# Replacements in a nanobody modelled against arsenate reductase

The nanobody covers a patch of arsenate reductase from Pseudomonadota made up of one face of a helix, a neighbouring strand and the adjoining loops. The patch mixes acidic and basic side chains with leucine and phenylalanine.

Target sequence: MSTVKIYGIKACDTMKKALTWLESHDIDFEFHDYKKTPIDEQSLEDWLSQVPWDELINKRGTTWRKLSDEDKSDIDNAKAIRLIQSNNSMIKRPVLKIDNQIHLGFKADSYAHLFETND

Starting nanobody sequence: QVQLVESGGGLVQAGGSLRLSCAASGFTDDLDPSHWYRQAPGKEREWVAAIWFYDGRTHYADSVKGRFTISRDNAKNTVYLQMNSLKPEDTAVYYCNVREYYTGGPPKKYWGQGTQVTVSA

In silico complex, binder last:
């Protein structure tokens, strides 16, 4: 059986679309709210082994824009983890984890493909 | 404790309209979104519509889009499903449902007891 977890911030529009999609298709899942519980370092290390840091960080948000020039310079995975742990709202949402593989953002077509192949 | 009571079902001819209500008690700000589901005899329960109350975002199953409208009345703490252009295929028990999201676990689900809708040809 696949383990499904979805991470994000409940108030986000894209997150609400993803949650509604999962609920409407009777997908069992666990929910993680970045605002209630910070994501742990081990999870961030695992995610950054699958995607580049600049795909995981939401550079279009105000949290990123408020960073100093020094904070934005010379980012590697270790620095990205420190930045994210200081400001979990910088993580793109949702992050959908099926077993060990993560998927960023929400598109209905992409979710339909992911869960149809799990039947 | 959260309690949901559906009403407004009944017998109607095809092409007719009904408005279902889901009255909630014990409702808190954490209980969002609200959903309607339906279950026809011998079939699996299917999702119909959802409303995210605080931003007004609504979602519909393709089979009801354009015919059904979900809404909520703050003053009465009630969710509605306006069903127009009803078809015999809409015959089912209709259930309202609300979600409560907790970090680290599956969403908690609260169900009503259902209201019967029967659409005659």
């Amino acid at each position: 059986m696949s383990t499904v977890k979805i991470y994000g911030i409940k108030a986000c529009d894209t997150m609400k679309k993803a949650l509604t999609w999962l609920e409407s298709h009777d997908i069992d899942f666990e929910f993680h709210d970045y605002k209630k519980t910070p994501i742990d370092e081990q999870s961030l290390e695992d995610w950054l082994s699958q995607v580049p840091w600049d795909e995981l960080i939401n550079k279009r948000g105000t949290t990123w824009r408020k960073l100093s020039d020094e904070d934005k310079s010379d980012i590697d995975n270790a620095k990205a983890i420190r930045l994210i742990q200081s400001n979990n709202s910088m993580i793109k949402r949702p992050v959908l984890k099926i077993d060990n593989q993560i998927h960023l953002g929400f598109k209905a077509d992409s979710y339909a493909h992911l869960f149809e192949t799990n039947d | 404790q959260v309690q949901l009571v559906e009403s407004g079902g009944g017998l109607v001819q095809a092409g007719g309209s009904l408005r279902l209500s889901c009255a909630a008690s014990g409702f808190t700000d954490d209980l969002d979104p609200s959903h309607w589901y339906r279950q026809a005899p011998g079939k699996e329960r299917e999702w119909v519509a959802a409303i995210w109350f605080y931003d007004g975002r609504t979602h519909y199953a393709d089979s009801v889009k354009g015919r059904f409208t979900i809404s909520r009345d703050n003053a009465k703490n009630t969710v509605y499903l306006q069903m127009n252009s009803l078809k015999p295929e809409d015959t089912a028990v209709y259930y309202c449902n609300v979600r409560e999201y907790y970090t680290g676990g599956p969403p908690k689900k609260y169900w009503g007891q259902g209201t019967q809708v029967t659409v005659s040809a």

Numbering runs sequentially along each chain and follows no antibody scheme. All structures and binding outcomes here come from computation, not measurement.

At the start, the nanobody's CDR2 lies against target D13, K16, L19 and T20 on the helix, while CDR3 reaches target E23 and runs along target F29 to D33. CDR1 and the framework add contacts at target K10, E23 and S24. Each variant is compared with the parent, meaning the best design up to that point, and every replacement is in the binder.

## 1. T103L

Binder T103, in CDR3, rests against target H32 and hydrogen-bonds to the backbone of target D33. With leucine there, predicted affinity decreases sharply, and the complex cannot be modelled reliably. Leucine is larger and has no hydroxyl, so it probably cannot reproduce threonine's polar fit at the end of the strand.

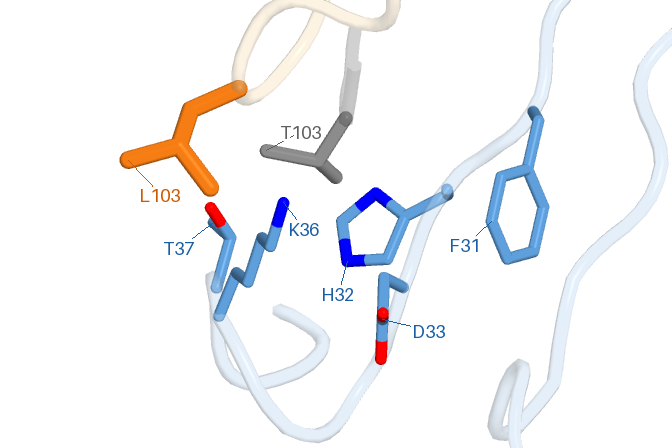
T103L beside target F31, H32, D33, K36 and T37, with the old side chain gray, the new one orange and target residues blue. Dashes in these pictures mark polar contacts in a single prediction; some don't hold up in repeat predictions, and the text doesn't count them.

## 2. D55T

In CDR2, binder D55 lies against target K16 and forms a salt bridge with it, though it is also near the like-charged target D13. The threonine variant is expected to be a much weaker binder and has no dependable placement on the target. The attraction to the lysine seems to matter more than any repulsion from the aspartate.

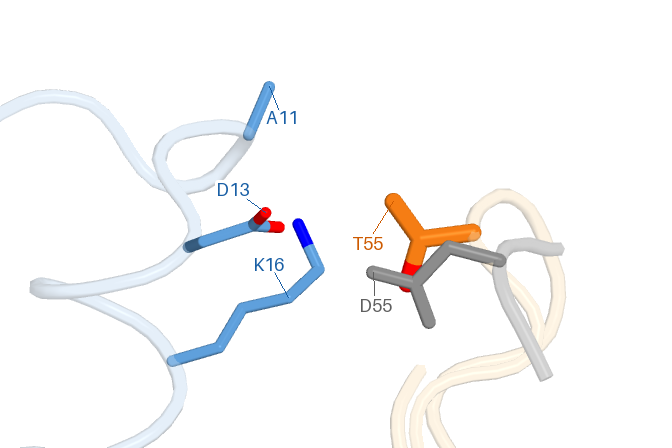
D55T with target A11, D13 and K16.

## 3. Y101V

Binder Y101, in CDR3, contacts target K10, L19, F29 and F31 and hydrogen-bonds to target E23. Valine brings a large decrease in predicted affinity, leaving the binding mode uncertain. Its short side chain likely fails to span this largely hydrophobic site, and it has no hydroxyl to offer the glutamate.

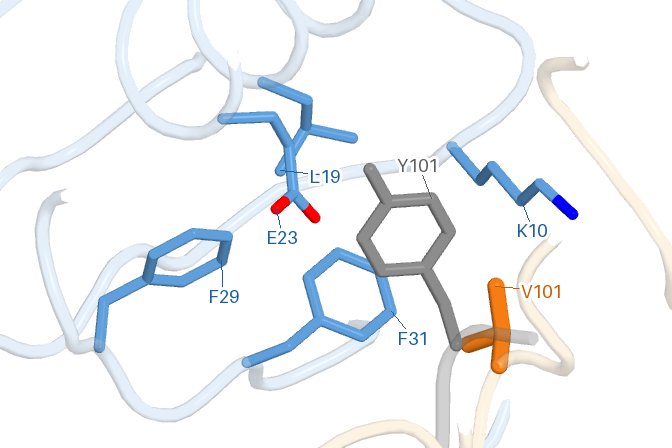
Y101V superimposed on the parent's pose, with target K10, L19, E23, F29 and F31.

## 4. R57G

Binder R57, in CDR2, sits against target D13 in a salt bridge. Predicted affinity increases with glycine, and this variant becomes the parent. G57 makes no lasting target contact, and binder D55 stops packing against target K16. These losses do not explain the gain, but they suggest that the bridge to target D13 is dispensable.

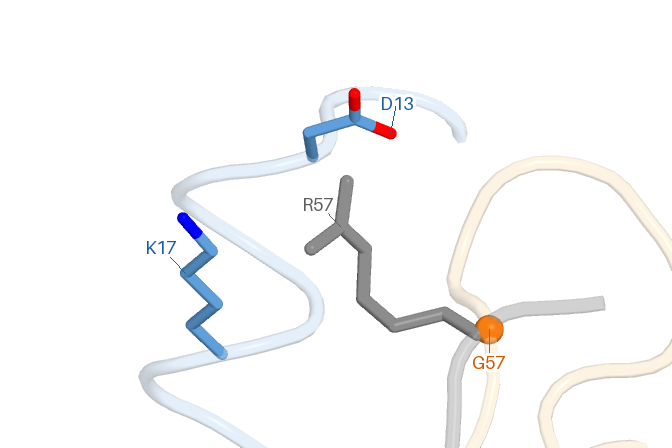
R57G near target D13 and K17.

## 5. W52F + Y102K + P106I

Binder W52, in CDR2, contacts target K10, K16 and L19 and hydrogen-bonds to target T20. In CDR3, binder Y102 only grazes target F31, as binder P106 does target F29 and E30. The combination is expected to be a far weaker binder, and its position on the target is unresolved. Losing the well-connected tryptophan is a plausible cause, although this variant cannot separate the replacements.

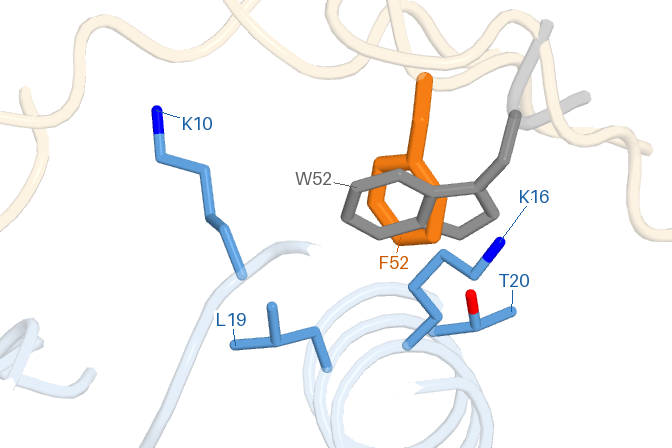
W52F among target K10, K16, L19 and T20.

## 6. Y54F + G56R + G105A

In CDR2, binder Y54 makes a backbone hydrogen bond to target K16, and binder G56 has no consistent contact. Binder G105, in CDR3, pairs backbone to backbone with target F31. Predicted affinity is essentially unchanged, so the parent stays.

Neither F54 nor R56 engages the target steadily, while A105 keeps the backbone pairing. Binder H35 gains a hydrogen bond to target E23 and binder D55 packs against target K16 again, but binder T103 loses its packing with target H32. These shifts may offset one another.

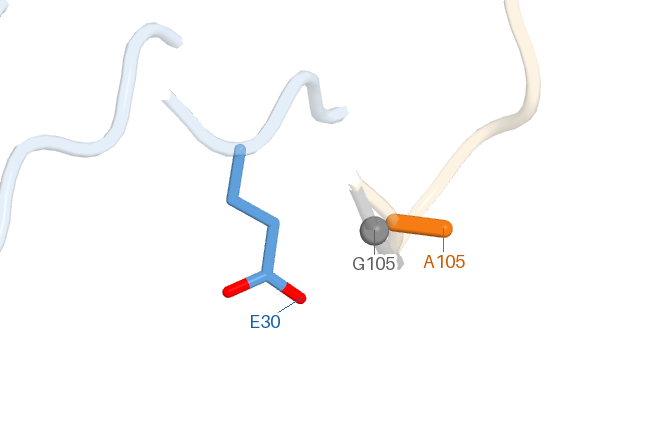
G105A next to target E30.

## 7. E100R

Binder E100, in CDR3, has no sustained contact with the target. Reversing its charge leaves predicted affinity about the same, and the replacement is not kept. R100 finds no partner either, which probably explains why the charge makes so little difference.

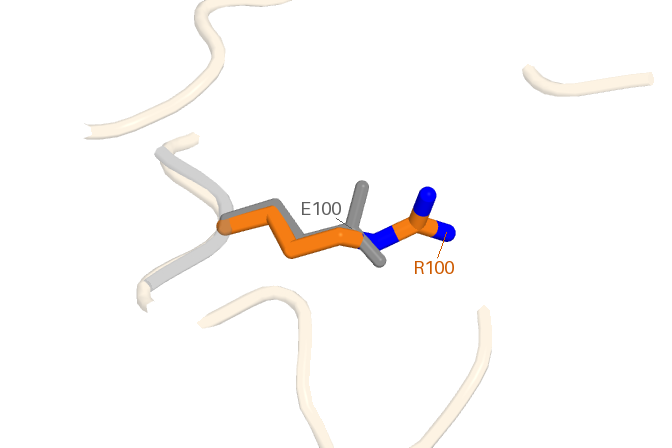
E100R, with no target residue near enough to be drawn.

## 8. Y54D

Binder Y54 meets target K16 through a backbone hydrogen bond. The aspartate variant is expected to be a stronger binder and becomes the new parent, carrying G57 with it. D54 forms a salt bridge with target K16, and binder D55 regains its packing against that lysine. The added charge pairing is the likely benefit, consistent with the lack of gain in variant 6, which had uncharged phenylalanine here.

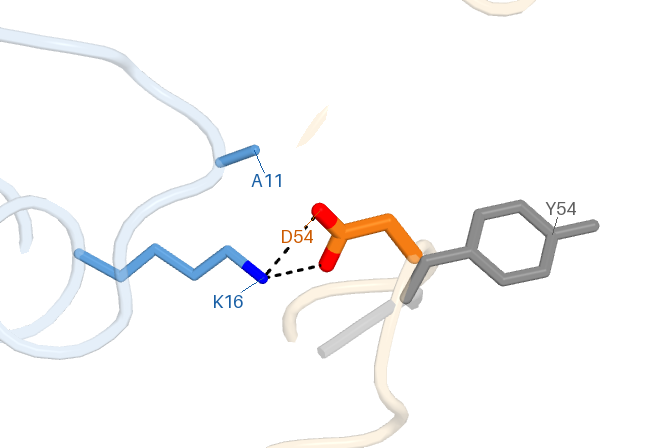
Y54D with target A11 and K16.

## 9. H35G + T103A + P106A

Binder H35, in CDR1, lightly touches target E23. Binder T103 engages target H32 and the backbone of target D33, and binder P106 brushes target F29 and E30. With all three shortened, predicted affinity decreases steeply.

G35 has no steady contact, A103 only skims target F31, D33, K36 and T37, and A106 touches as lightly as proline did. Binder D30 gains a salt bridge with target K36, while binder D32 loses its backbone hydrogen bond to target K10. Loss of the threonine's hydrogen bond may contribute, as in variant 1, but its share is not isolated.

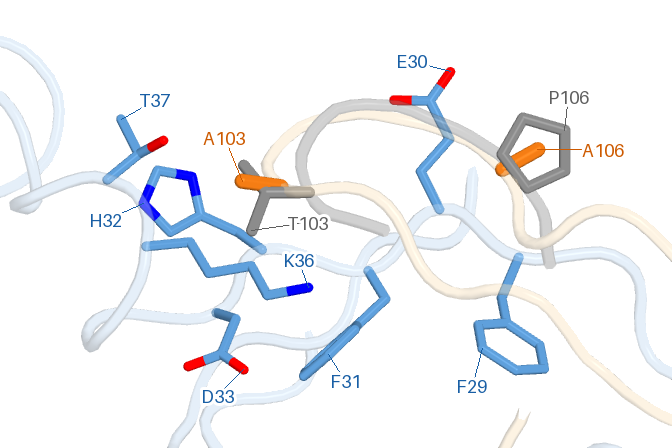
T103A and P106A along target F29 to D33, with target K36 and T37.

## 10. T103Y

Tyrosine replaces binder T103, the residue that contacts target H32 and the backbone of target D33. The result is expected to be a weaker binder. Y103 packs against target H32 and T37, but the hydrogen bond is gone. Its hydroxyl probably sits too far from the main chain to substitute for threonine's, and the new packing appears not to make up the difference.

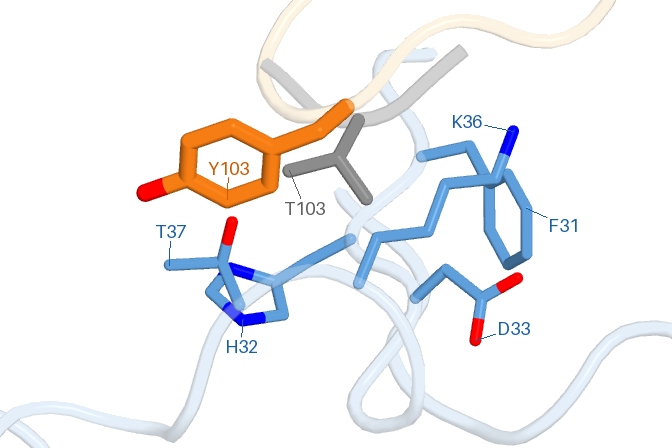
T103Y beside target F31, H32, D33, K36 and T37.

## 11. W52S + D55E + R99K

Binder W52 contacts target K10, K16, L19 and T20, and binder D55 pairs with target K16. Binder R99, in CDR3, lies against target E23 in a salt bridge. A large decrease in predicted affinity follows, and no trustworthy arrangement of the complex emerges. Serine removes the whole aromatic surface, while the other replacements keep their charges but alter their reach. Any of these could contribute.

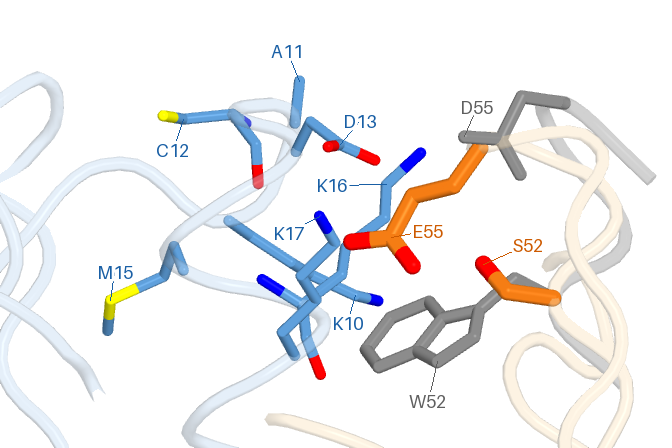
W52S and D55E overlaid on the parent's pose, with target K10, A11, C12, D13, M15, K16 and K17.

## 12. D55N + R99E + Y102F

Binder D55 and R99 form salt bridges with target K16 and E23, respectively, and binder Y102 is in marginal contact with target F31. This variant is expected to be a much weaker binder, and its docking is uncertain. Asparagine removes the charge facing the lysine, and glutamate would put like charges together at target E23. Both are plausible liabilities, but they are not distinguished here.

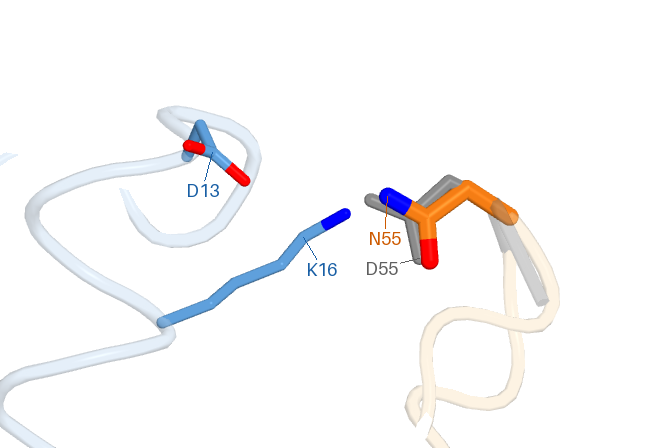
D55N placed on the parent's pose, with target D13 and K16.

## 13. Y101L

Binder Y101 spans target K10, L19, F29 and F31, with a hydrogen bond to target E23. Predicted affinity decreases greatly with leucine. L101 still reaches target K10 and F31 but loses the other partners, and binder D32 loses its backbone hydrogen bond to target K10. Together with the valine result, this suggests that hydrophobicity alone is insufficient and that the site favors tyrosine's long ring and polar tip.

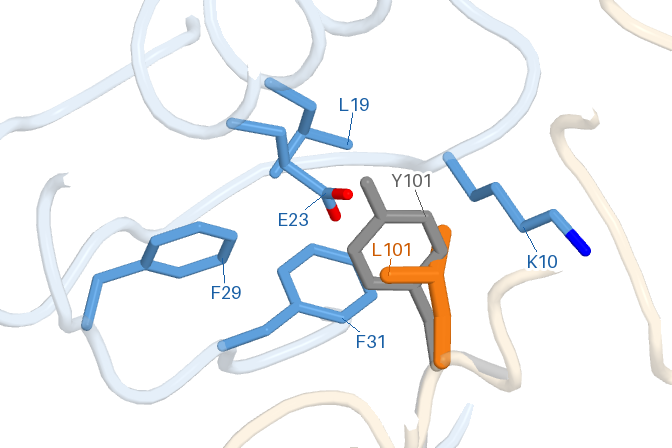
Y101L among target K10, L19, E23, F29 and F31.

## 14. Y102F

Binder Y102 makes only glancing contact with target F31. Removing its hydroxyl has no appreciable effect on predicted affinity, and the parent is retained. F102 touches the target just as lightly, and binder T103 adds packing against target D33. The hydroxyl appears unimportant, which points to the other replacements as the cause of the decrease in variant 12.

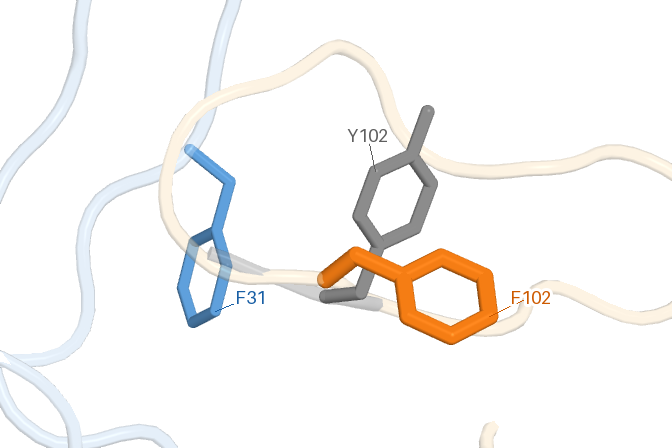
Y102F next to target F31.

## 15. W52Y + T103W + P106G

Binder W52 contacts target K10, K16, L19 and T20, binder T103 meets target H32 and D33, and binder P106 skims target F29 and E30. The variant is expected to be a far weaker binder, with no reliable model of its interface. Tyrosine changes the ring shape and hydrogen-bond geometry, tryptophan brings bulk where larger residues have already fared poorly, and glycine may loosen the loop. Their effects cannot be separated.

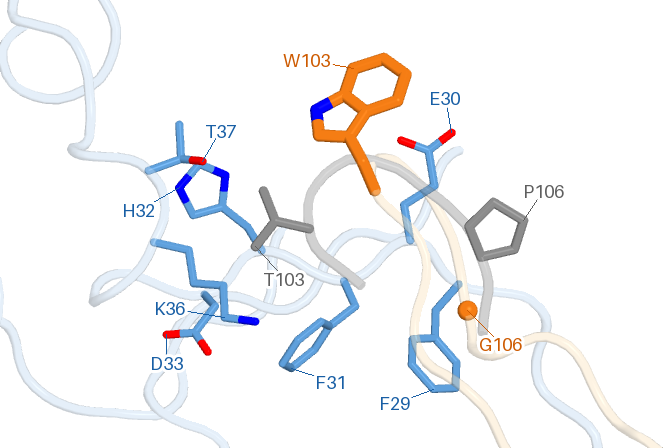
T103W and P106G set on the parent's pose, with target F29 to D33, K36 and T37.

## 16. G105Q

Binder G105 shares a backbone hydrogen bond with target F31. With glutamine, predicted affinity stays about level, and the variant is not carried forward. Q105 preserves the bond, binder T103 gains packing with target D33 and K36, and binder P106 settles against target E30. As with alanine in variant 6, a side chain is tolerated, probably because the main chain makes the interaction.

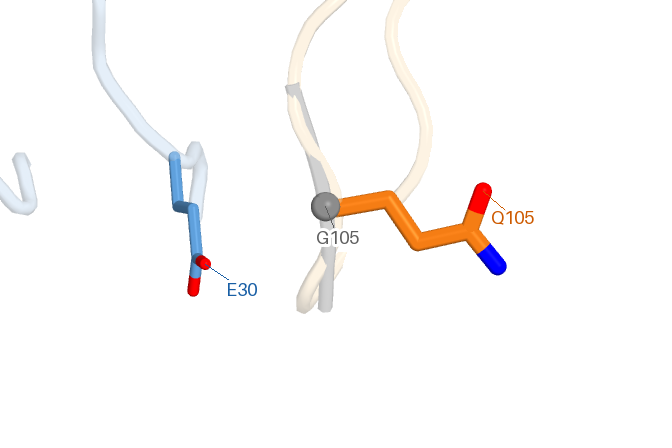
G105Q beside target E30.

## 17. P33N + G57R + P106R

Binder P33, in CDR1, and binder G57 have no persistent target contacts, while binder P106 lightly meets target F29 and E30. Predicted affinity increases, and this variant becomes the parent.

R106 forms a salt bridge with target D28. The restored R57 again packs and pairs with target D13, though it lies near the like-charged target K16. N33 has no steady contact, but its binder neighbour D32 trades a backbone hydrogen bond with target K10 for packing and a salt bridge. Binder H35 gains packing with target T20, and binder D55 loses its packing with target K16.

The new charge pairs are a plausible source of the gain, but no replacement can be credited alone. In particular, removing R57 was favorable in variant 4, so its return may be incidental or depend on its new surroundings.

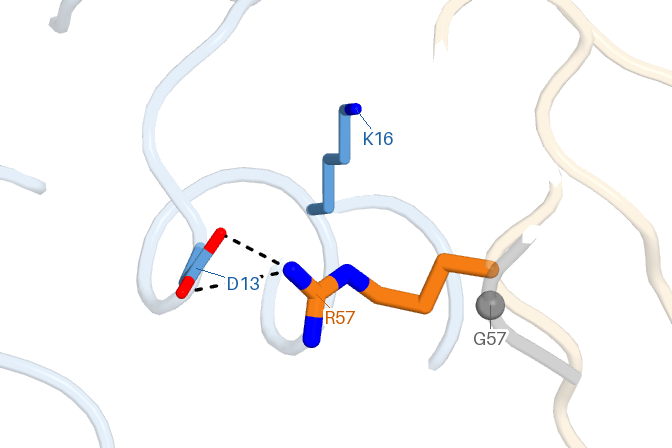
G57R with target D13 and K16.

## 18. W52F

In this parent, binder W52 contacts target K16 and L19 and hydrogen-bonds to target T20. Phenylalanine alone produces a large decrease in predicted affinity. F52 retains the packing but lacks the indole NH and loses the hydrogen bond. Binder Y101 also loses its contacts with target L19, E23 and F29. Tryptophan therefore seems both to grip the helix and to help seat CDR3, which fits the decreases in every variant that replaces it.

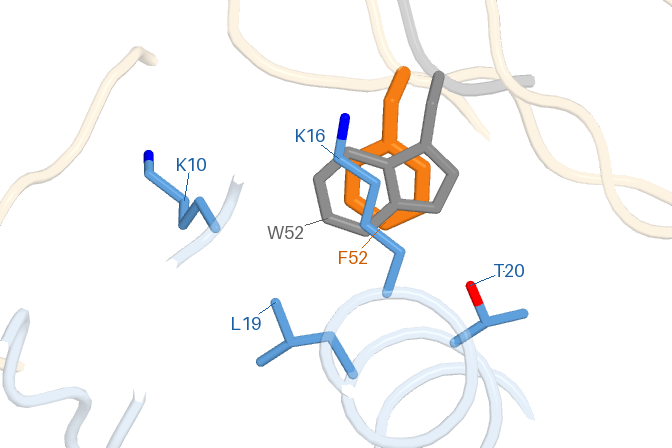
W52F with target K10, K16, L19 and T20.

## The resulting design

Variant 17 is the best design overall. It differs from the start by P33N + Y54D + P106R, position 57 having returned to arginine. It is expected to be a much stronger binder than the starting nanobody, and its interface is modelled with confidence.

Final nanobody sequence: QVQLVESGGGLVQAGGSLRLSCAASGFTDDLDNSHWYRQAPGKEREWVAAIWFDDGRTHYADSVKGRFTISRDNAKNTVYLQMNSLKPEDTAVYYCNVREYYTGGRPKKYWGQGTQVTVSA

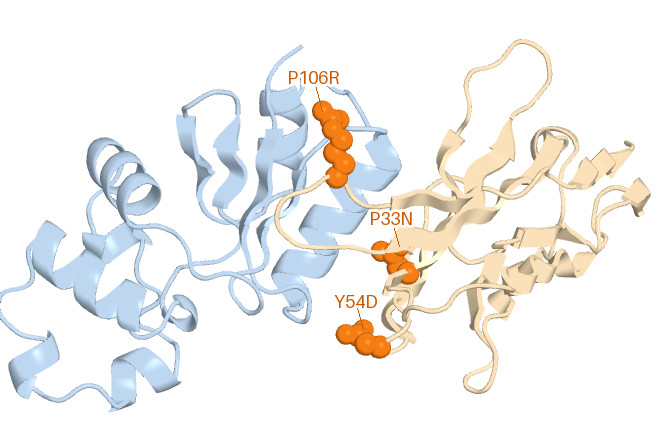
The whole final complex, with the target pale blue, the binder pale orange and side chains that differ from the start as orange spheres.

## What the target wants from a binder

The predictions favor large aromatic residues that also make hydrogen bonds at the centre of the interface. Binder W52 covers target K16 and L19 and bonds to target T20, while binder Y101 fills the site around target L19, F29 and F31 and bonds to target E23. Along the strand, they favor a small threonine at binder position 103 for the backbone of target D33, with binder G104 and G105 pairing main chain to main chain with target F31.

Around this core, the predictions favor complementary charges, most clearly aspartates at binder positions 54 and 55 facing target K16. The final model also pairs binder R99 and K109 with target E23, binder R106 with target D28, binder D32 with target K10, and binder R45 with target D26, though none of these is tested alone. The value of binder R57 opposite target D13 remains uncertain.

Binder positions 100, 102 and 105 each tolerate a single replacement without a predicted gain. The changes to avoid, by these predictions, are shrinking binder W52 or Y101, neutralizing binder D55, and exchanging binder T103 for a bulkier side chain that gives up its hydrogen bond.